The target is the putative PTS IIA-like nitrogen-regulatory protein PtsN from Alicyclobacillus.

Target sequence: MTILTRDHVCFLDESVATRTDVIRRMVELAFRLGHVDDVDVAVQAVEHREEEGTTGFGKGIAIPHGKSSAVREAALMFARLAKPVDWNSLDGVPVDTVFLILVPEGAHDEHLRLLSKLARKLMHDDFVSALREANAADQLVDTIRGALEE

Starting binder sequence: EEERRRRRRRRRRRMREILKFIEEFEKKMKKAEEGDDSEEDRDELIDDFLEYVAEQTDDIDIVLAVNMYIFHYLLPREDEEEEERRRRRRRRQ

Predicted structure:
Amino acid sequence: MTILTRDHVCFLDESVATRTDVIRRMVELAFRLGHVDDVDVAVQAVEHREEEGTTGFGKGIAIPHGKSSAVREAALMFARLAKPVDWNSLDGVPVDTVFLILVPEGAHDEHLRLLSKLARKLMHDDFVSALREANAADQLVDTIRGALEE
Amino acid sequence: EEERRRRRRRRRRRMREILKFIEEFEKKMKKAEEGDDSEEDRDELIDDFLEYVAEQTDDIDIVLAVNMYIFHYLLPREDEEEEERRRRRRRRQ
Repeated sequence: MTILTRDHVCFLDESVATRTDVIRRMVELAFRLGHVDDVDVAVQAVEHREEEGTTGFGKGIAIPHGKSSAVREAALMFARLAKPVDWNSLDGVPVDTVFLILVPEGAHDEHLRLLSKLARKLMHDDFVSALREANAADQLVDTIRGALEE
Repeated sequence: EEERRRRRRRRRRRMREILKFIEEFEKKMKKAEEGDDSEEDRDELIDDFLEYVAEQTDDIDIVLAVNMYIFHYLLPREDEEEEERRRRRRRRQ
């Protein structure tokens, strides 16, 4: 499993205006980092999952995810959006914080447990607040890795 | 055709498993509400249950769906309160 690093964090500017654009940009980063073999296939997996029900968790956070043969290893990607994007979130709040989770067809329990721990932490307001107060990639990495290592 | 049928079977199995976890969660919450509980005890129960779910399955979609359900379970109360306030305003007018 690839542990979240500075390279897995991106800041997307105002030109990124749709959910599909956000997902594609993040999958493209994962491809450049060697986690994905086929961008279009991985994006389709994430979009197909999104069509089954929003991953707009609430509080401006979304957790798009996909299981695909185009994913080489489980990867966690993070994006902060300069312009909040509509995700049809459960609380009606547009999303500015995105955790993309990419999982290979034969994912192992260790990766699943770490990603599950992230989802659980997102239910807690103190973790969400810490994410919002972090303004640099190093701060974000420290906050997220700190939460996953507890 | 065969792959399409297999994918549909997997989706149905996943949904059944999600619903089973949701039923388990609702039972645990109901028992906690009948007992001596606090907001802190409730948060611990939720955390323990989500960790339990993560131990029972290796399917990320199941884990995230249960997390989303529990989050959504906590949210509808605010929406209902806002809707009730709107109904009250309409009545007074």

All structures and outcomes described here are computed predictions, not laboratory measurements.

Trial 1 introduces I46->V in the binder's second helix and L64->F in its third, and the pair is predicted to be neutral. The starting design, which serves as the baseline, has no reliable placement on the target, and neither does this variant. Both substitutions exchange one hydrophobic side chain for another, and there are no dependable contacts by which to judge them. The baseline stays as it is.

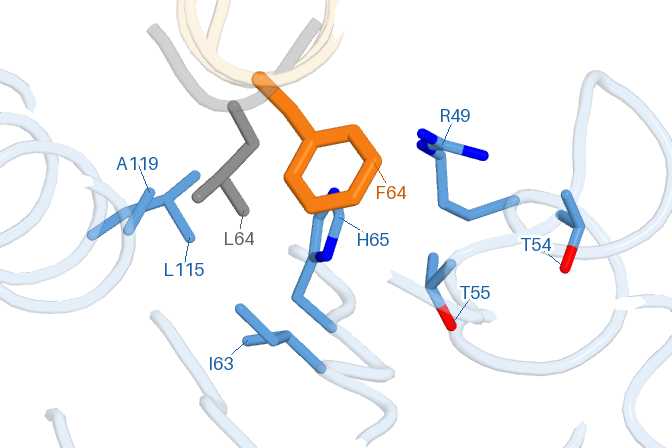
The L64->F substitution near target residues T55, I63, H65 and L115, with the old side chain in gray, the new one in orange and the target's residues in blue. Each close-up shows one of several predicted models, with close polar atoms joined by dashes; some don't hold up in repeat predictions, and the text doesn't count them.

Trial 2 combines R11->F, in the first helix, with I46->V, and is expected to make little difference. Replacing a charged arginine with an aromatic ring is a substantial chemical change, but the binder's position remains unresolved. Neither substitution is kept.

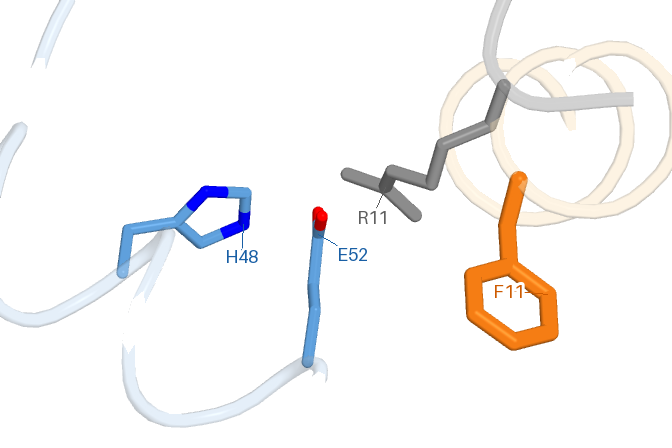
The R11->F substitution, shown with target residues H48 and E52.

In trial 3, D59->W alters the loop before the third helix and F71->Q alters the helix itself. The predicted effect is negative. One substitution adds a bulky ring and the other replaces a ring with a polar amide, but with both designs uncertainly placed, contacts cannot explain the decline. The starting design remains the baseline.

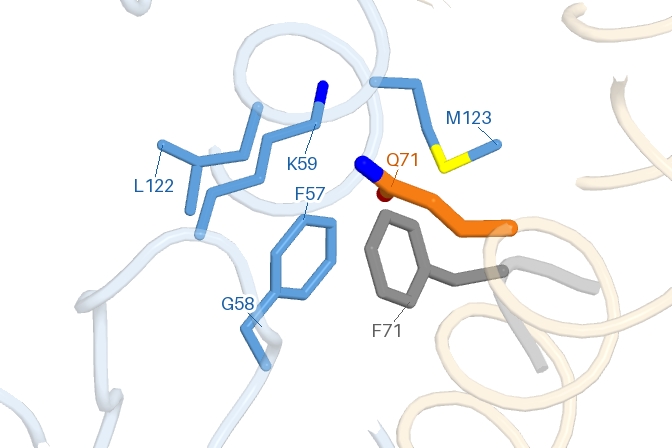
The F71->Q substitution, shown with target residues F57, G58, K59, L122 and M123.

Trial 4 tests I46->G with D61->K, a combination that is expected to hurt. Glycine tends to weaken a helix, and lysine reverses the charge at binder position 61. Either could matter, although there is still no trustworthy interface in which to check. Both are discarded.

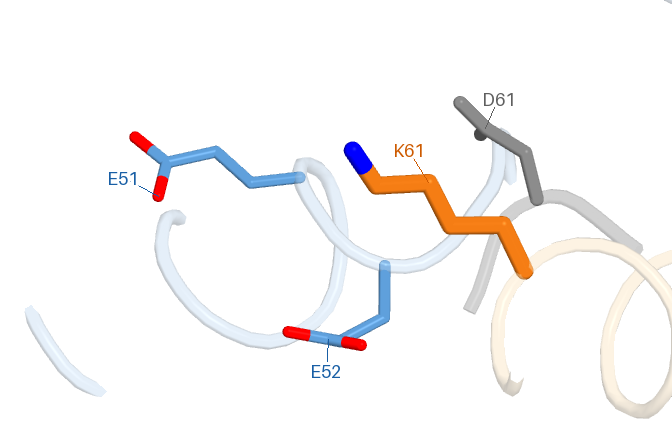
The D61->K substitution near target residues E51 and E52, with the old binder superimposed on the new pose.

Trial 5 makes A54->L in the second helix and E84->R in the fourth, and is predicted to boost binding greatly. The binder now takes a defined position. Its L54 rests against the target's L112, R113 and S116, while its R84 makes no consistent contact. Leucine reaches farther than alanine and can bury nonpolar surface against a neighboring leucine and the aliphatic stem of an arginine. That makes L54 the more plausible anchor, although the substitutions are not tested separately and R84 could act through overall charge or folding. Both are carried forward in the new baseline.

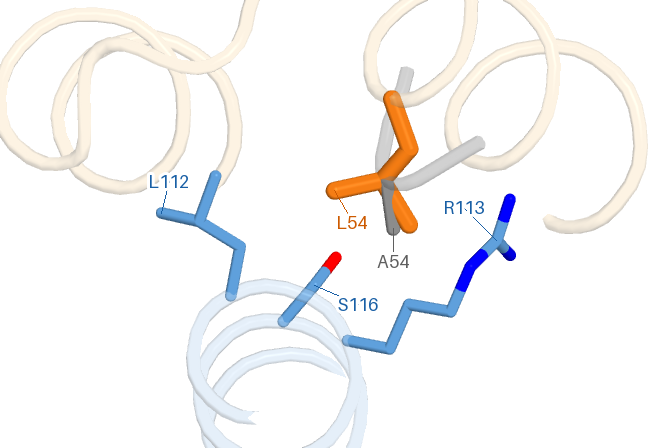
The A54->L substitution, shown with target residues L112, R113 and S116.

Trial 6 applies I46->D and D61->H to this baseline, and the pair is predicted to be strongly deleterious. In the baseline, the binder's I46 lies against the target's R120. The binder's D61 forms a salt bridge with the target's R49 and a hydrogen bond with its H65, despite sitting near the like charge of target E52. The variant loses its defined placement. Histidine removes the negative charge that pairs with R49, and aspartate gives up hydrophobic contact while adding another acid to an already acidic helix. Either change could be responsible, and neither is retained.

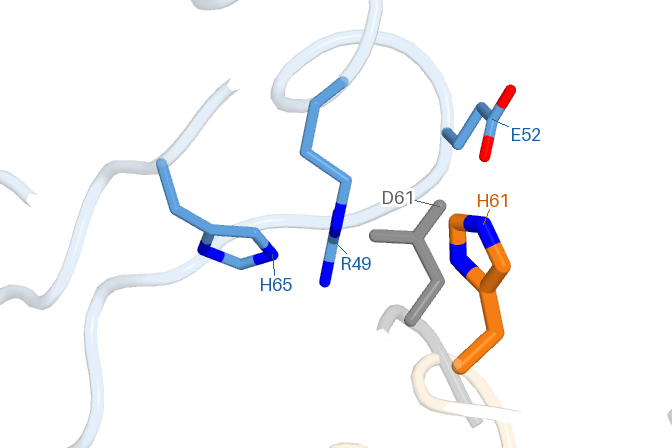
The D61->H substitution, shown with target residues R49, E52 and H65.

Trial 7 pairs D47->E with L64->I. The predicted effect is sharply negative. Before the change, the binder's D47 makes a salt bridge with target R120 and its L64 contacts target L115; afterward, no placement is dependable. Both substitutions preserve chemical character, so geometry is the likelier problem. Glutamate holds its charge farther from the backbone, and isoleucine branches closer to the backbone than leucine does. The baseline is unchanged.

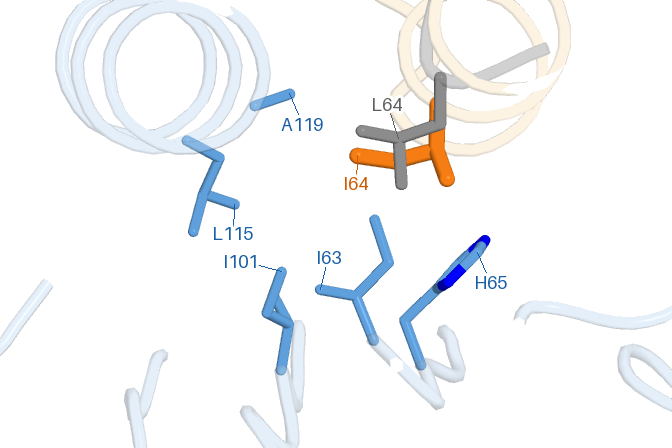
The L64->I substitution, shown with target residues I63, H65, I101, L115 and A119.

In trial 8, D47->G is combined with L75->N in the loop after the third helix, and the result is predicted to diminish binding. G47 only grazes the target's R120, which D47 held in a salt bridge. N75 forms a hydrogen bond with target K59, where leucine made only marginal contact. Elsewhere, the binder's R11, D43 and R77 gain contacts with the target's E52, H124 and L90 backbone, respectively. However, the binder's I46, D61 and L64 lose their packing against target R120, R49 and L115. The new peripheral contacts apparently do not make up for these losses, and the variant is dropped.

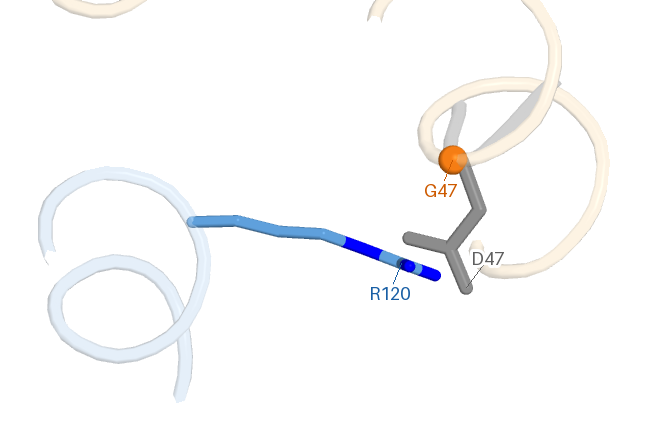
The D47->G substitution, shown with target residue R120.

Trial 9 introduces L54->D and L75->F, which together are predicted to destabilize the complex severely. The binder no longer settles in a clear position. Aspartate replaces the leucine that lay against the target's L112, R113 and S116, and although it might in principle pair with R113, it is short and costly to bury. Since binder L75 had only brushed target K59, the loss of L54 is the more likely cause, though the added phenylalanine cannot be excluded. Neither substitution is kept.

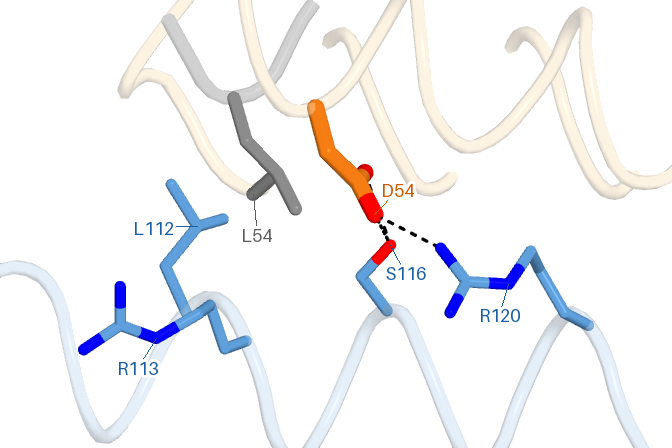
The L54->D substitution, shown with target residues L112, R113, S116 and R120.

Trial 10 changes adjacent residues of the third helix, I70->K and F71->Q, and is expected to hurt considerably. K70 still contacts the target's M123, as isoleucine did. The binder's F71, however, had covered a patch formed by target F57, G58, K59, L122 and M123, whereas Q71 offers only a hydrogen bond to the F57 backbone.

The binder also shifts, bringing its L54 against target R120 and M123 and its D58 against target L112. The salt bridges from binder R14 to target E52 and from binder D43 to target R120 disappear, as does the contact of binder I46 with R120. These changes suggest that the largely nonpolar patch helps hold the binder in register and is poorly served by polar side chains. The baseline stands.

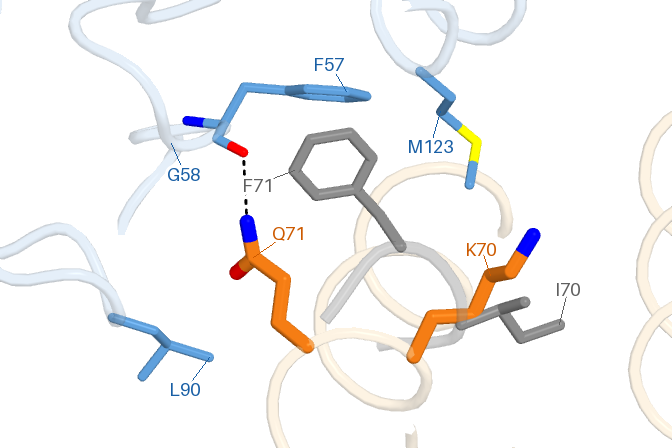
The F71->Q and I70->K substitutions near target residues F57, G58, L90 and M123, with the old binder superimposed on the new pose.

Trial 11 tests D43->L with L64->I, and the pair is predicted to diminish binding substantially. In the baseline, the binder's D43 joins D47 in pairing with target R120, which leucine cannot do. The variant has no reliable placement, so the contact of binder position 64 with target L115 cannot be followed either. L64->I is common to this trial and trial 7, which casts suspicion on it, but each time an acid facing R120 also changes. The variant is set aside.

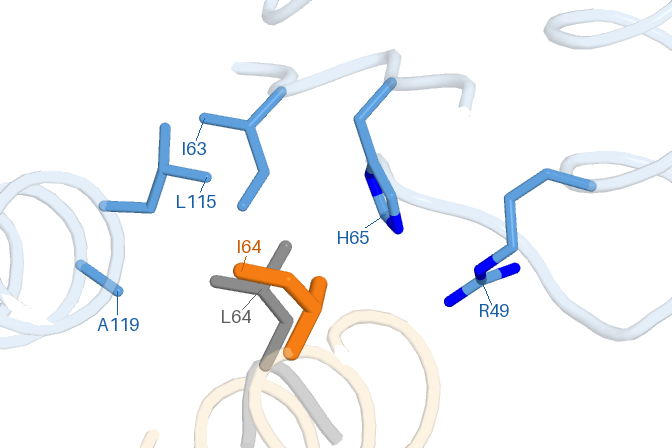
The L64->I substitution, shown with target residues R49, I63, H65, L115 and A119.

Trial 12 makes R14->A and D61->R, and its predicted effect is strongly negative. The baseline has complementary salt bridges here, from binder R14 to target E52 and from binder D61 to target R49. Alanine removes the first, while arginine would put a positive charge beside R49 in place of the second. The binder's position becomes uncertain, consistent with a need for matched charges along this target helix. Both substitutions are rejected.

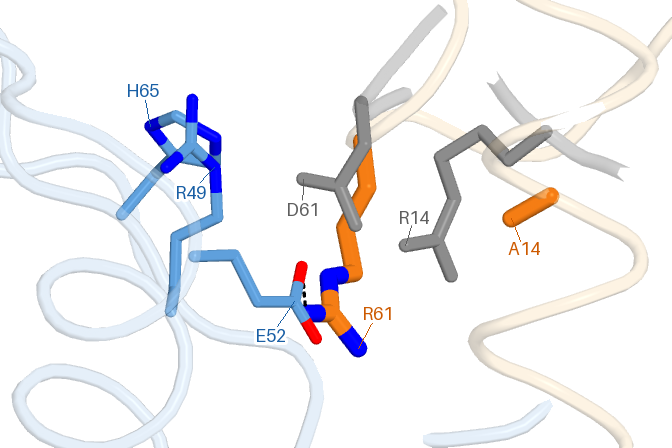
The D61->R and R14->A substitutions, shown with target residues R49, E52 and H65.

In trial 13, L54->Y accompanies F71->M, and the combination is predicted to be highly deleterious. Y54 keeps contact with the target's L112 and R113 but not S116. M71 reaches target F57 and M123 but leaves G58, K59 and L122 uncovered. The binder's I46 moves from target R120 to M123, and its D58 gains contact with target H108, while the salt bridges from binder D43 and E51 to target R120 and R113 are lost. Hydrophobic character alone seems insufficient: tyrosine may be too bulky for one site, and flexible methionine a poor replacement for a flat ring at the other. The baseline is retained.

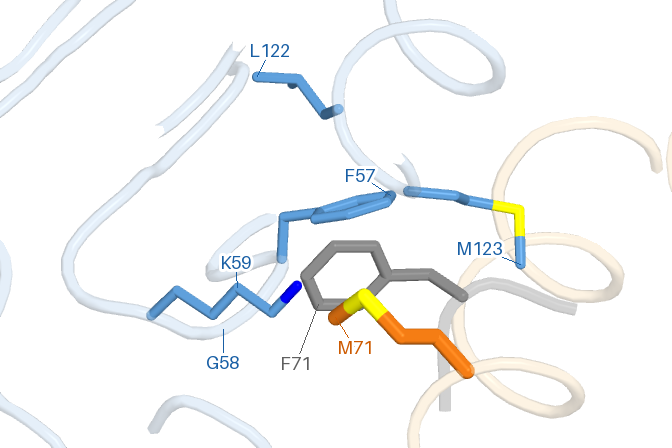
The F71->M substitution, shown with target residues F57, G58, K59, L122 and M123.

Trial 14 introduces I70->F and H72->W, which are expected to hurt markedly. F70 maintains contact with the target's M123. W72 preserves histidine's hydrogen bond to the target's F57 backbone and its contacts with L90 and D91, and it adds packing against F57. The only loss is between binder L74 and target M123. Crowding by the larger rings is possible, but the contacts do not explain so large a decline. Neither substitution is carried forward.

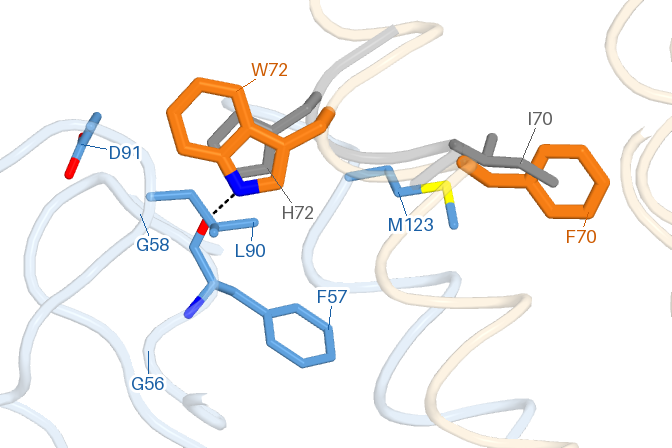
The H72->W and I70->F substitutions, shown with target residues G56, F57, G58, L90, D91 and M123.

Trial 15 combines I60->K and N67->R in the third helix, and is predicted to destabilize the complex greatly. In the baseline, the binder's I60 sits against target H65, L112 and L115, and its N67 against target A119 and M123. The variant cannot be placed with any certainty. Both substitutions put long, positively charged side chains against mostly nonpolar surface, where shedding water would be costly and space may be limited. The baseline is unchanged.

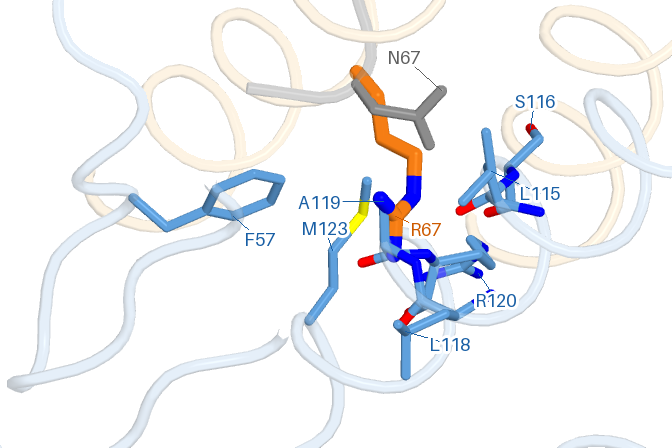
The N67->R substitution near target residues S116, A119, R120 and M123, with the variant superimposed on the earlier design's pose.

Trial 16 pairs R7->K in the first helix with P76->F in the loop after the third. The predicted effect is negative. Neither original residue has a persistent contact with the target in this baseline. K7 makes only glancing contact with target H48, and F76 stays clear of the interface. The contacts offer no explanation, although replacing proline could loosen the loop and leave a hydrophobic ring exposed. The variant is not kept.

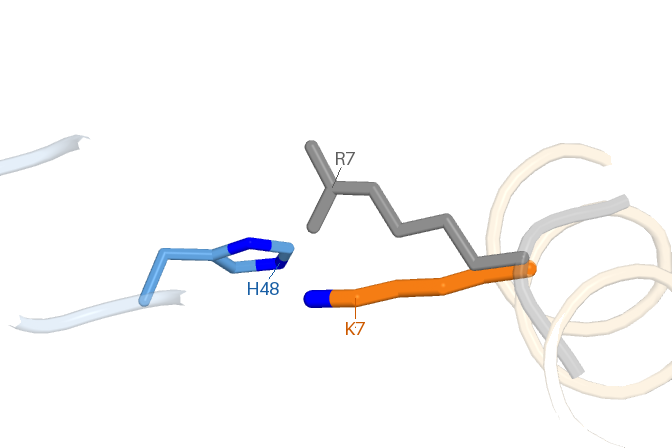
The R7->K substitution, shown with target residue H48.

Trial 17 makes I60->W and L64->F, one turn apart on the third helix, and the pair is predicted to stabilize the complex. W60 keeps isoleucine's contacts with the target's H65, L112 and L115 and extends to I101, V103 and H111. F64 retains leucine's contact with target L115 and adds T55, F57, I63 and H65. Binder R11 also gains a salt bridge with target E52, while binder V63 loses contact with target S116.

The rings appear to fill a largely hydrophobic groove between the target's strands and a helix that the smaller side chains only partly occupied. L64->F was also part of the neutral first trial, but that design had no defined interface, so it cannot show how the benefit divides here. Both substitutions enter the baseline.

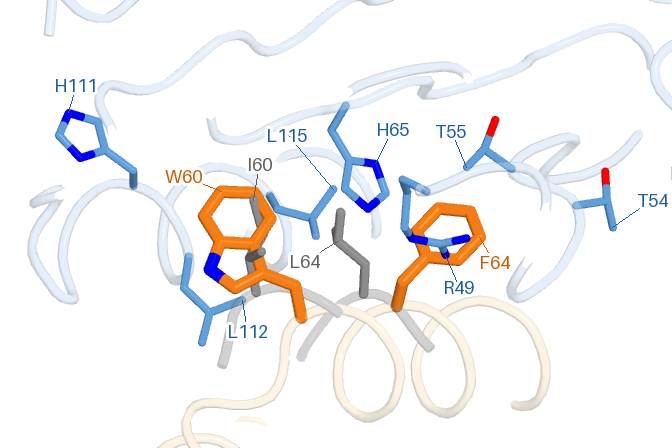
The I60->W and L64->F substitutions, shown with target residues R49, T54, T55, H65, H111, L112 and L115.

Trial 18 applies D43->H and L50->F to the updated baseline, and is predicted to diminish binding sharply. H43 gives up the salt bridge with target R120 and only skims target H124. F50 keeps leucine's contact with R120 and also reaches target M123. Elsewhere, binder I46 loses contact with R120, binder N67 loses its hydrogen bond to target S116, and binder R7 loses a salt bridge it makes with target E51 in this baseline. The missing charge, the added bulk or both may disturb the close fit around R120. Neither substitution is retained.

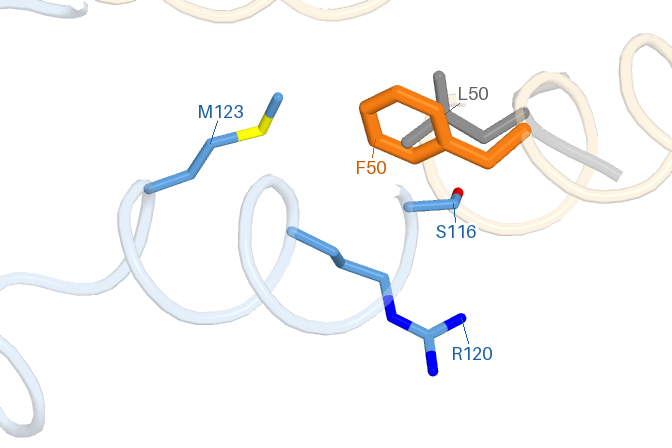
The L50->F substitution, shown with target residues S116, R120 and M123.

The best design overall is therefore the one from trial 17, carrying A54->L, I60->W, L64->F and E84->R. It is predicted to bind far better than the starting design and has a confidently modelled interface.

Final binder sequence: EEERRRRRRRRRRRMREILKFIEEFEKKMKKAEEGDDSEEDRDELIDDFLEYVLEQTDDWDIVFAVNMYIFHYLLPREDEEEERRRRRRRRRQ

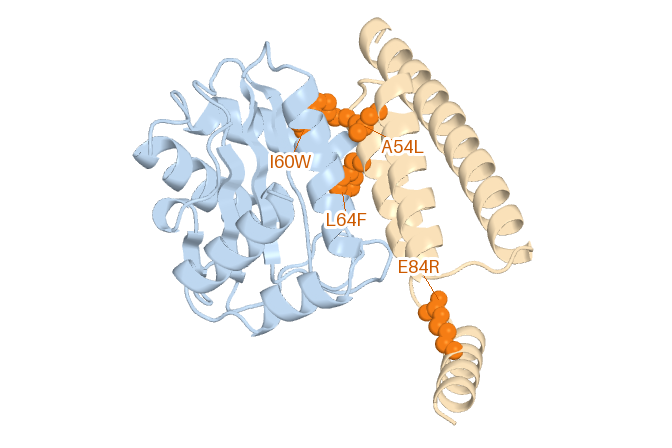
The whole final complex, with the target in pale blue, the binder in pale orange and the side chains that differ from the start as orange spheres.

For this target, the predictions favor a shape-matched hydrophobic core on the binder's second and third helices. Leucine at binder position 54 suits the target's L112, R113 and S116. Tryptophan at 60 and phenylalanine at 64 fill the groove around target H65 and L115, and phenylalanine at 71 covers the patch between target F57 and M123. Alongside them, the binder's compact N67 hydrogen-bonds to target S116, its I70 and L74 meet target M123, and its H72 hydrogen-bonds to the target's F57 backbone.

Around that core, the predictions favor complementary charges. The binder's D43 and D47 pair with target R120, against which binder I46 and L50 also rest. Binder E51 pairs with target R113, binder D61 with target R49, and the arginines at binder positions 7, 11 and 14 with the acidic site formed by target E51 and E52.

The predictions disfavor charged or polar replacements at binder positions 54, 60 and 71, a long basic side chain at 67, and loss of the acids at 43, 47 and 61. Extra bulk is favored at 60 and 64, where the target appears to have room, whereas variants with aromatic rings at 50, 54 or 70, tryptophan at 72 or isoleucine at 64 fare poorly. Because every trial changes two residues, these preferences for individual positions remain inferences.